# Paired mutations in a nanobody directed at a Sebaldella CTA2 subfamily 1 protein

The target was a CTA2 subfamily 1 protein from Sebaldella, and the sequence used may represent one domain of it. Its site comprised an exposed helical face together with neighbouring strands, loops and part of another helix. All structures and effects on binding were a prediction model's estimates, presumably reasonable but never measured.

Target sequence: MLENIKSKKITGKKIRTNNNKIDEIISLWKEVPTLGLSGDIYAVYYNYESDFNGDFDFLIGSENSALKDFADIKEGKYMIWTADSQDAVGSAWQKIWNTELDRAYESDFEVYSQDGSIKIFIGIK

Starting nanobody (VHH) sequence: QVQLQESGGGLVQAGGSLRLSCAASGSSFSPLSMGWYRQAPGKQREFVAISHQEDTDYAGSVKGRFTISRDNAKNTVYLQMNSLEPEDTAVYYCNVLVNARNYWGQGTQVTVSA

The two are predicted to dock like this:
Amino acid sequence: MLENIKSKKITGKKIRTNNNKIDEIISLWKEVPTLGLSGDIYAVYYNYESDFNGDFDFLIGSENSALKDFADIKEGKYMIWTADSQDAVGSAWQKIWNTELDRAYESDFEVYSQDGSIKIFIGIK
Amino acid sequence: QVQLQESGGGLVQAGGSLRLSCAASGSSFSPLSMGWYRQAPGKQREFVAISHQEDTDYAGSVKGRFTISRDNAKNTVYLQMNSLEPEDTAVYYCNVLVNARNYWGQGTQVTVSA
Repeated sequence: MLENIKSKKITGKKIRTNNNKIDEIISLWKEVPTLGLSGDIYAVYYNYESDFNGDFDFLIGSENSALKDFADIKEGKYMIWTADSQDAVGSAWQKIWNTELDRAYESDFEVYSQDGSIKIFIGIK
Repeated sequence: QVQLQESGGGLVQAGGSLRLSCAASGSSFSPLSMGWYRQAPGKQREFVAISHQEDTDYAGSVKGRFTISRDNAKNTVYLQMNSLEPEDTAVYYCNVLVNARNYWGQGTQVTVSA
């Protein structure tokens, strides 16, 4: 599903990583209980070195946290996938990687909503 | 709303084993992560183990000795603790992240005697 998304700033905790270092991504998730986040949780992939094969910044945060790190979700077009459950997020990413998309590689993000919905937003040129 | 109940703590001699359980109750339930943290007297609460989606991670001090597992049918997470050492003595807390909310248990005391 394609939508236009307005720009948004997410504050949280950031690491620099890549798709071959999944343990670093999991390690950031282990810190989330202590971050004091409220409302929807965002996981943001941004500041890409190149494409999904390169390094990027990864931040977990919320819209109004007091944390110092931030990610700017860029205004633009996004292709949206819905994950039916937490267990389906990995398979949703596999579908994304196997889909021919004109990806912008500016900001991509996951939203874990308080109503239980999970969505993955992929920026498109 | 989610409520958490830890069990399985107690006193054990060094080299022994314990299995902690954390049962979650509440409405429809599919957690993003379930984990274990611990706090020794006079220290900050520290990470022990996490199950995030289908991946797991452990603090370096417990890797190879502790195993986290989940039983989704029972909404329960377990921590199997083997080869216990006196420095493992702490209150162990369960944490569950679900629907963008963190839930903490009340804690269960683990005491490892020399």

Residues were numbered sequentially along each chain, without an antibody scheme, and all mutations were in the binder. Initially, the binder's CDR2 loop lay against target I26, W29 and K30, while CDR1 reached target W29, Q86 and Y112. CDR3 extended from target P33 to I41 and Q114, and binder framework residues Y37 and W104 also met that proline.

## Contacts along the target helix

The first mutant, S30K/D55E, was classified as affinity-neutral in the prediction. Binder E55 rested on target I26 as the shorter aspartate had, and binder K30 only grazed target Q86 and D87, forming no salt bridge. Binder N99 gained contact with target G116, but the starting design remained the running best.

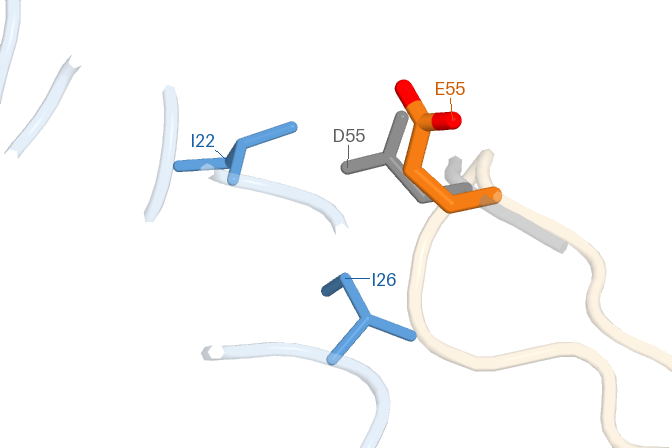
Binder mutation D55E is shown near target I22 and I26, with the old side chain in gray, the new one in orange and target residues in blue. In every panel, a dashed line is a polar contact in that particular model; the text counts only contacts that most of the models share.

Predicted binding with H52F/D55Y improved. Binder H52 had touched target I26 and W29; now F52 lay against the tryptophan and Y55 covered target I22 and I26. Binder N102 also gained a hydrogen bond to the backbone of target P33. Less polar side chains plausibly suited this hydrophobic face, and both mutations were carried forward.

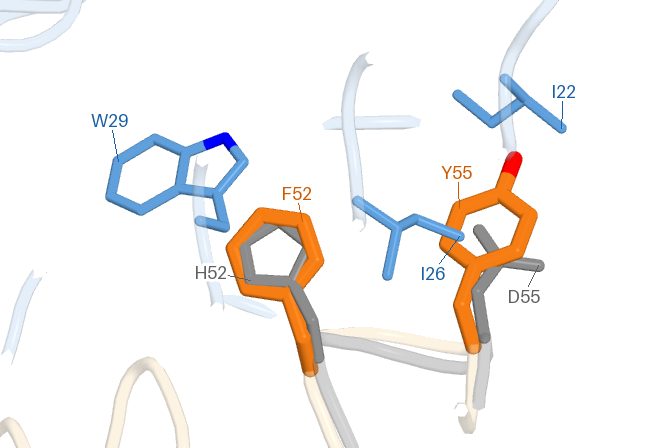
H52F and D55Y are shown with target I22, I26 and W29.

Introduced into the running best, P31S/N102M produced a large predicted loss in binding. The backbone of binder P31 had hydrogen-bonded to target Q86, and binder N102 to the backbone of target P33. The mutant could not be placed reliably, so loosening of CDR1 and loss of a polar contact remained conjectures.

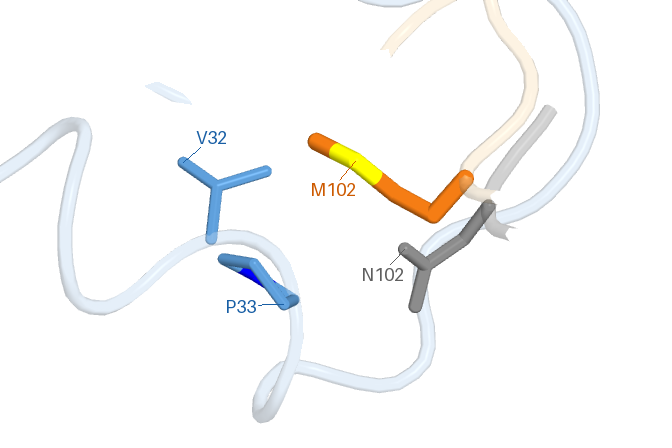
N102M is shown with target V32 and P33.

S30K/Y55D seemed to leave modelled affinity about where it was, and was not retained. Binder D55 gave up the tyrosine's packing on target I22 and I26, binder K30 merely brushed target S85, and binder F47 lost contact with target K30. The tyrosine thus appeared dispensable, hinting that H52F mattered more in the earlier gain, although it was never tested alone.

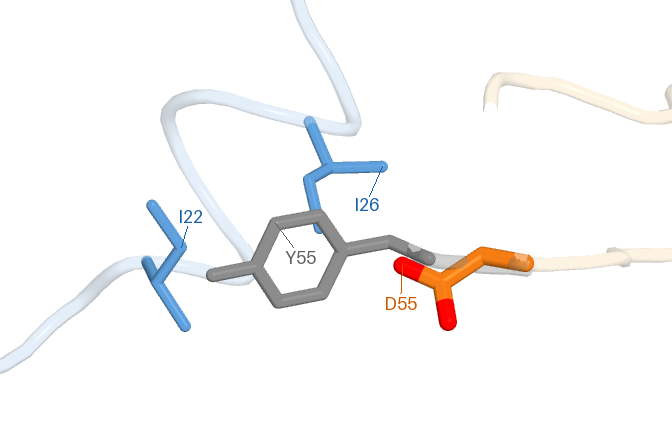
Y55D is shown with target I22 and I26.

## The binder loops around target Q86, D87 and K30

The predicted consequence of L32T/N102S was strengthened binding. Binder L32 had lain against target W29, Q86 and Y112, whereas the smaller threonine kept Q86 and hydrogen-bonded to target D87. Binder S102 lost the asparagine's hydrogen bond and scarcely reached target P33. The nanobody shifted, bringing its F29, Y37 and F52 onto target S85, T34 and I26, respectively, while its Q53, L97 and N99 gave up some packing. The benefit may have come from this reseating as a whole. The mutant became the running best.

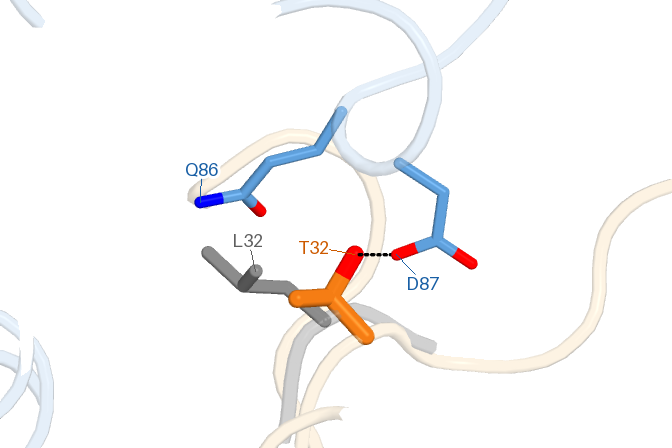
L32T is shown with target Q86 and D87, with the old binder superimposed on the new pose.

With F29S/Y55D, binding was expected to increase relative to the running best. Binder S29 largely withdrew from target D84 and S85, a polar patch against which the phenylalanine had rested. Binder D55 exchanged packing on target I26 for a salt bridge with target K30, taking over from binder D57. This bridge had been absent when Y55D was tried before the shift, suggesting that a mutation's value depended on the pose. Both mutations were kept, their contributions unresolved.

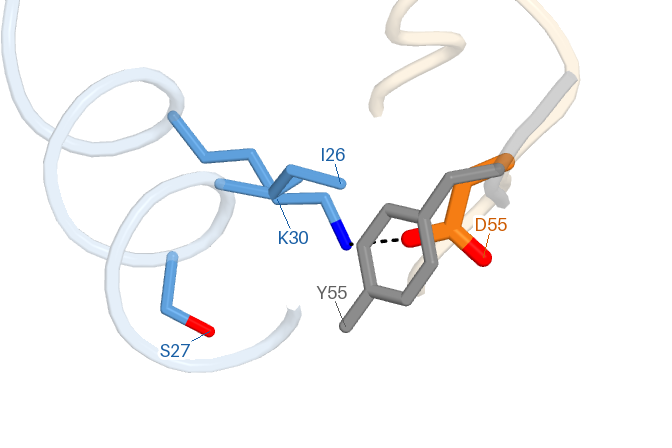
Y55D is shown with target I26, S27 and K30.

Mutant T32N/R101Y was classified as strongly affinity-reducing in the prediction. Binder N32 kept the hydrogen bond to target D87 but not that to Q86, and binder Q53 lost its own bond to target D87. Like the arginine, binder Y101 bonded to the backbone of target G39, and it added backbone bonds to target Y112 and Q114 and broader packing. Losses near the aspartate may have outweighed these gains, but the contacts did not readily explain so large a decline.

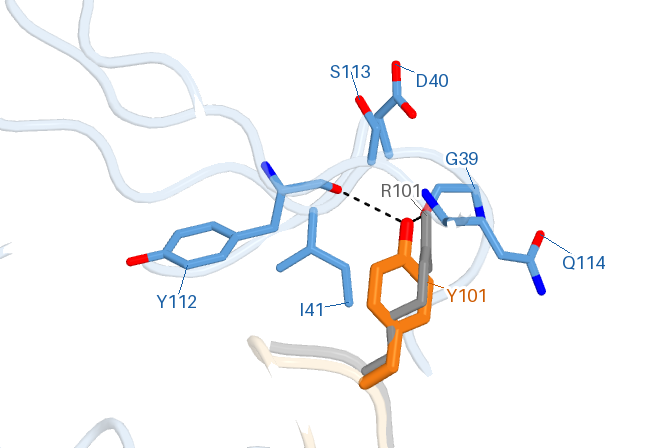
R101Y is shown with target G39, I41, Y112, S113 and Q114.

Computed binding with T32I/D55N held, leaving the running best unchanged. Binder I32 replaced the threonine's hydrogen bonds to target Q86 and D87 with packing. Binder N55 replaced the salt bridge to target K30 with a hydrogen bond and also leaned on target I26. The β-branched shape shared by threonine and isoleucine may have mattered more than the hydroxyl, and a neutral partner for the lysine appeared acceptable.

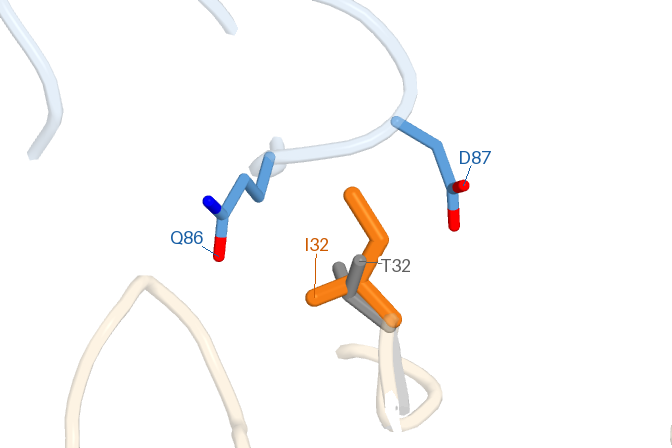
T32I is shown with target Q86 and D87.

Placed in the running best, S29E/D55P produced a large loss in modelled binding. Binder E29, like the serine, only skimmed target D84 and S85, while P55 made no lasting contact. Binder D57 resumed the salt bridge to target K30, but binder T32 lost its bond to target D87 and binder L97 left target V32. Proline may have distorted CDR2, or the glutamate may have been repelled by nearby acidic residues.

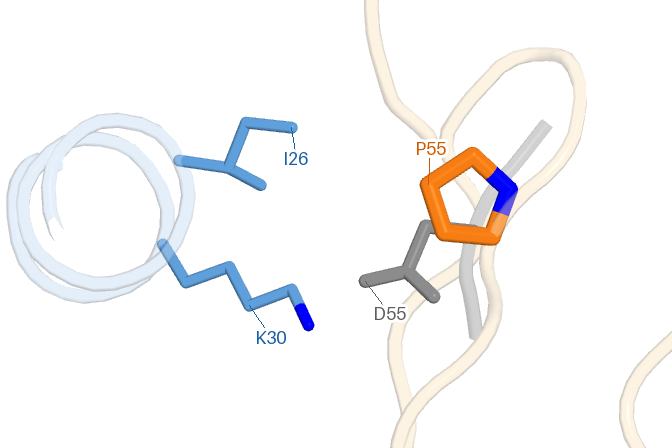
D55P is shown with target I26 and K30.

F52W/S102L appeared to leave predicted affinity far lower. Binder W52 met target I26, W29 and K30 just as phenylalanine had, and binder L102 pressed on target V32 and P33, where serine had made little contact. Binder T32, however, lost its hydrogen bond to target Q86. Extra bulk against the helix possibly disturbed the fit elsewhere, although the contacts changed little for such a loss.

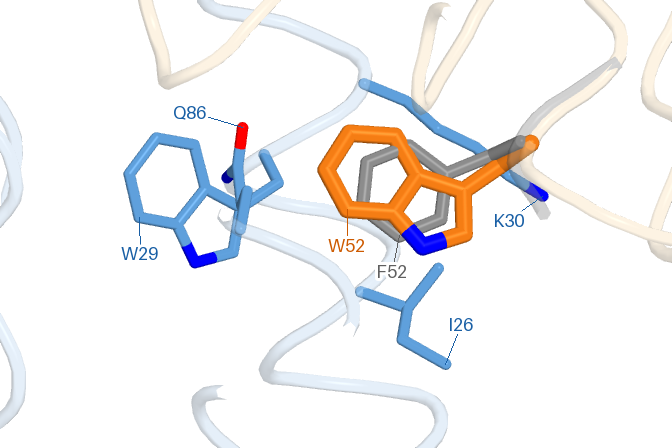
F52W is shown with target I26, W29, K30 and Q86.

The computed consequence of T32I/I50V was preserved binding, and the pair was not adopted. Binder I32 again substituted packing for hydrogen bonds at target Q86 and D87, supporting the view that the hydroxyl was optional. Binder V50 still reached target K30 despite being a carbon smaller, and binder Y37 regained target T34.

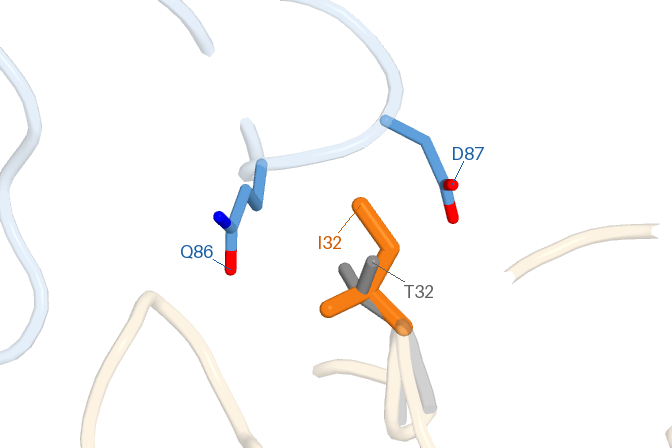
T32I is shown beside target Q86 and D87.

## CDR3 and its neighbours across the helix and strands

With T56H/L97P, binding was expected to fall far below that of the running best. Binder T56 had been marginal to target K30, whereas binder L97 had sat on target V32. No dependable pose emerged. Proline could have both removed a hydrophobic contact and disrupted the CDR3 backbone, but an effect of the histidine was not excluded.

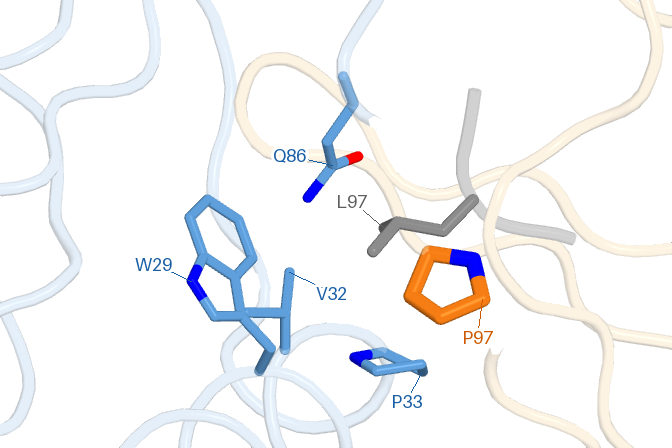
L97P is shown with target W29, V32, P33 and Q86, with the mutant superimposed on the earlier pose.

Mutant T56L/N99R was predicted to be affinity-neutral and was not carried forward. Binder L56 stayed at the fringe of target K30. Binder R99 kept contact with target I118 and traded the asparagine's hydrogen bond to the target backbone at Q86 for bonds at D84 and G116. The longer donor apparently found comparable partners among the exposed backbone groups.

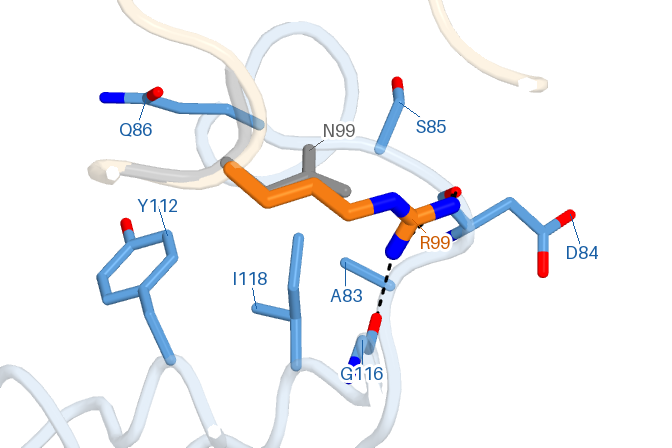
N99R is shown with target D84, Q86, G116 and I118.

Predicted binding with T32F/N95I worsened. Binder F32 lay against target Q86 and D87 without the threonine's hydrogen bonds, while binder I95 preserved contact with target P33. Binder Y37 moved from target P33 to T34, and the salt bridge to target K30 passed from binder D55 to D57. Because isoleucine had been tolerated without those hydrogen bonds, aromatic bulk or N95I offered a likelier explanation.

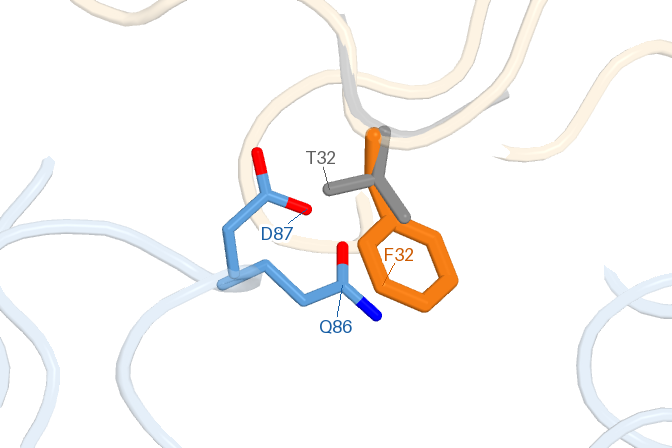
T32F is shown with target Q86 and D87.

Introducing I50Y/R101S into the running best produced a severe computed loss in binding. Binder I50 had rested on target K30, and binder R101 had bonded to the backbone of target G39 while lying against Q114. The mutant's placement was uncertain. Tyrosine might have crowded the lysine, and serine was probably too short to replace the arginine.

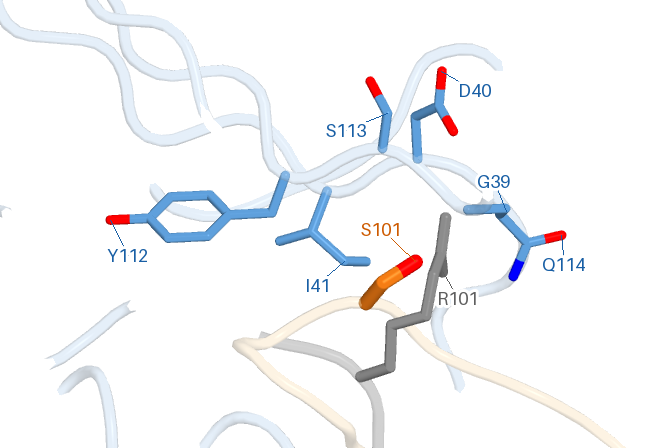
R101S is shown with target G39, D40, I41 and Q114.

Q53Y/A100K seemed to leave modelled affinity much lower. Binder Y53 lost the glutamine's hydrogen bond to target D87. Binder A100 had nestled among target W29, I41 and Y112 with its backbone bonded to target Q86, but lysine retained only the aromatic contacts. Binder T32 and N99 also lost hydrogen bonds. A long, charged side chain plausibly fitted poorly where a methyl group had sufficed, although Q53Y may have shared responsibility.

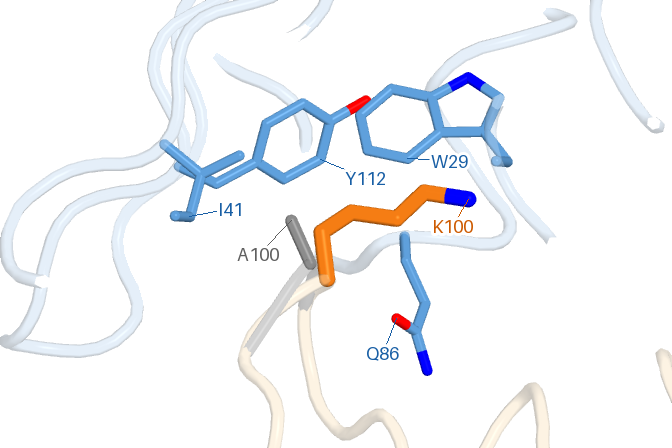
A100K is shown with target W29, I41, Q86 and Y112.

The predicted consequence of D55G/L97F was greatly weakened binding. Glycine removed the salt bridge to target K30, while binder F97 spread beyond target V32 onto P33 and I41. The nanobody shifted and made new contacts through its Y37 and I50, but its T32 lost hold of target Q86 and D87. The larger ring, a more flexible CDR2, or both may have drawn CDR1 away.

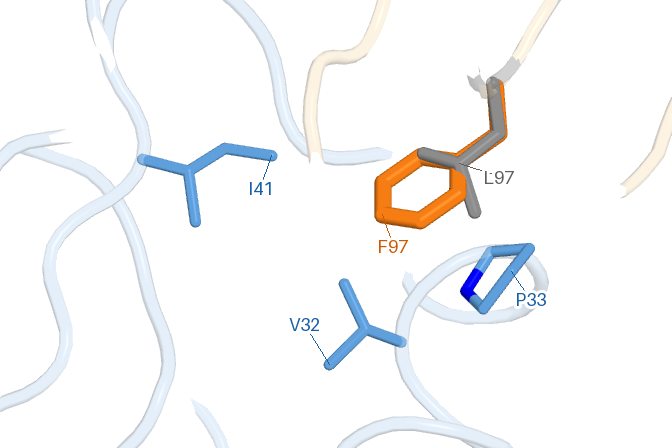
L97F is shown with target V32, P33 and I41, with the old binder superimposed on the new pose.

For D57N/L97N, binding was expected to decrease sharply relative to the running best. Binder D57 had lain against target K30 and binder L97 against target V32, and no trustworthy complex was obtained without them. A polar amide probably suited the valine poorly, though removing a negative charge beside the lysine could also have contributed.

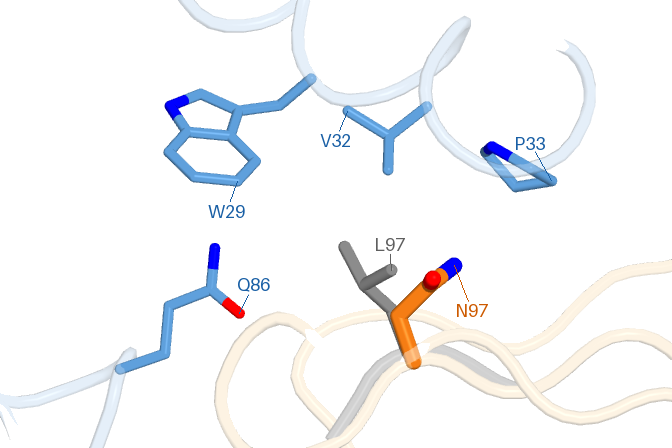
L97N is shown with target W29, V32, P33 and Q86, with the mutant superimposed on the earlier pose.

Mutant N99S/S102R was predicted to be strongly affinity-reducing. Binder N99 had engaged target I118 and the backbone of Q86, while binder S102 had only grazed target P33. The new contacts could not be assigned with confidence. Serine may have lacked the reach of asparagine or arginine at binder position 99, and R102 may have been too bulky beside the helix.

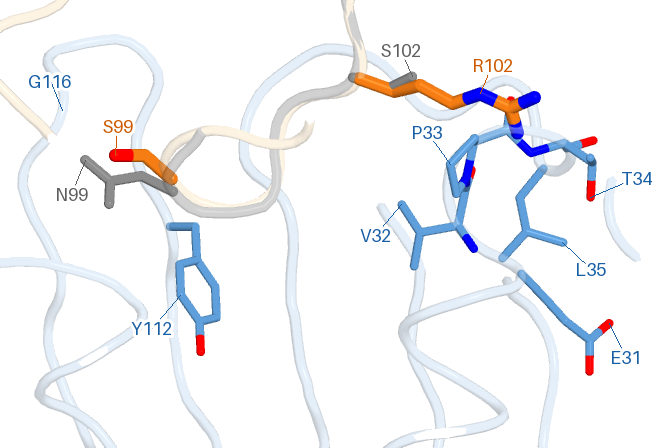
N99S and S102R are shown with target V32, P33, T34, Y112 and G116, with the mutant superimposed on the earlier pose.

## The interface as a whole

The best design overall arose at the F29S/Y55D step and differed from the start by F29S/L32T/H52F/N102S, position 55 having returned to aspartate. Its predicted binding was far better than that of the starting nanobody, and its interface was modelled confidently.

Final sequence: QVQLQESGGGLVQAGGSLRLSCAASGSSSSPTSMGWYRQAPGKQREFVAISFQEDTDYAGSVKGRFTISRDNAKNTVYLQMNSLEPEDTAVYYCNVLVNARSYWGQGTQVTVSA

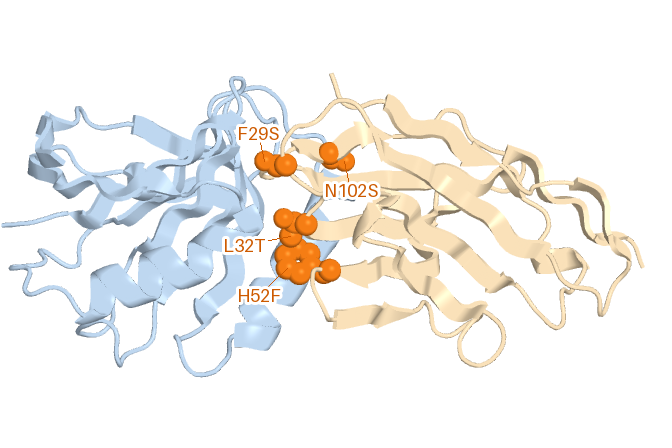
The whole final complex is shown with the target in pale blue, the binder in pale orange and side chains differing from the start as orange spheres.

Along the helix, the predictions favored binder F52 over target I26 and W29, with an aspartate or asparagine at binder position 55 to engage target K30. Binder D57 and an isoleucine or valine at position 50 flanked that lysine. Binder L97 covered target V32, while binder Y37, N95 and W104 surrounded target P33.

Near target Q86 and D87, the favored binder had a β-branched threonine or isoleucine at position 32, a hydrogen-bonding Q53, and an asparagine or arginine at position 99 to reach the target backbone. The small binder A100 fitted against target W29, I41 and Y112, and binder R101 reached the backbone of target G39. Serines sufficed at peripheral binder positions 29 and 102.

Because mutations came in pairs, the features to avoid remained inferences. The predictions disfavored mutants that replaced binder L97, P31 or R101, put proline or glycine at position 55, or placed bulky side chains at positions 50, 53, 100 or 102. They also disfavored those carrying W52, N32 or F32. Added local contact repeatedly accompanied weaker predicted binding when hydrogen bonds around target Q86 and D87 were lost, so the target appeared best served by compact side chains that let the binder meet the helix and this polar patch together.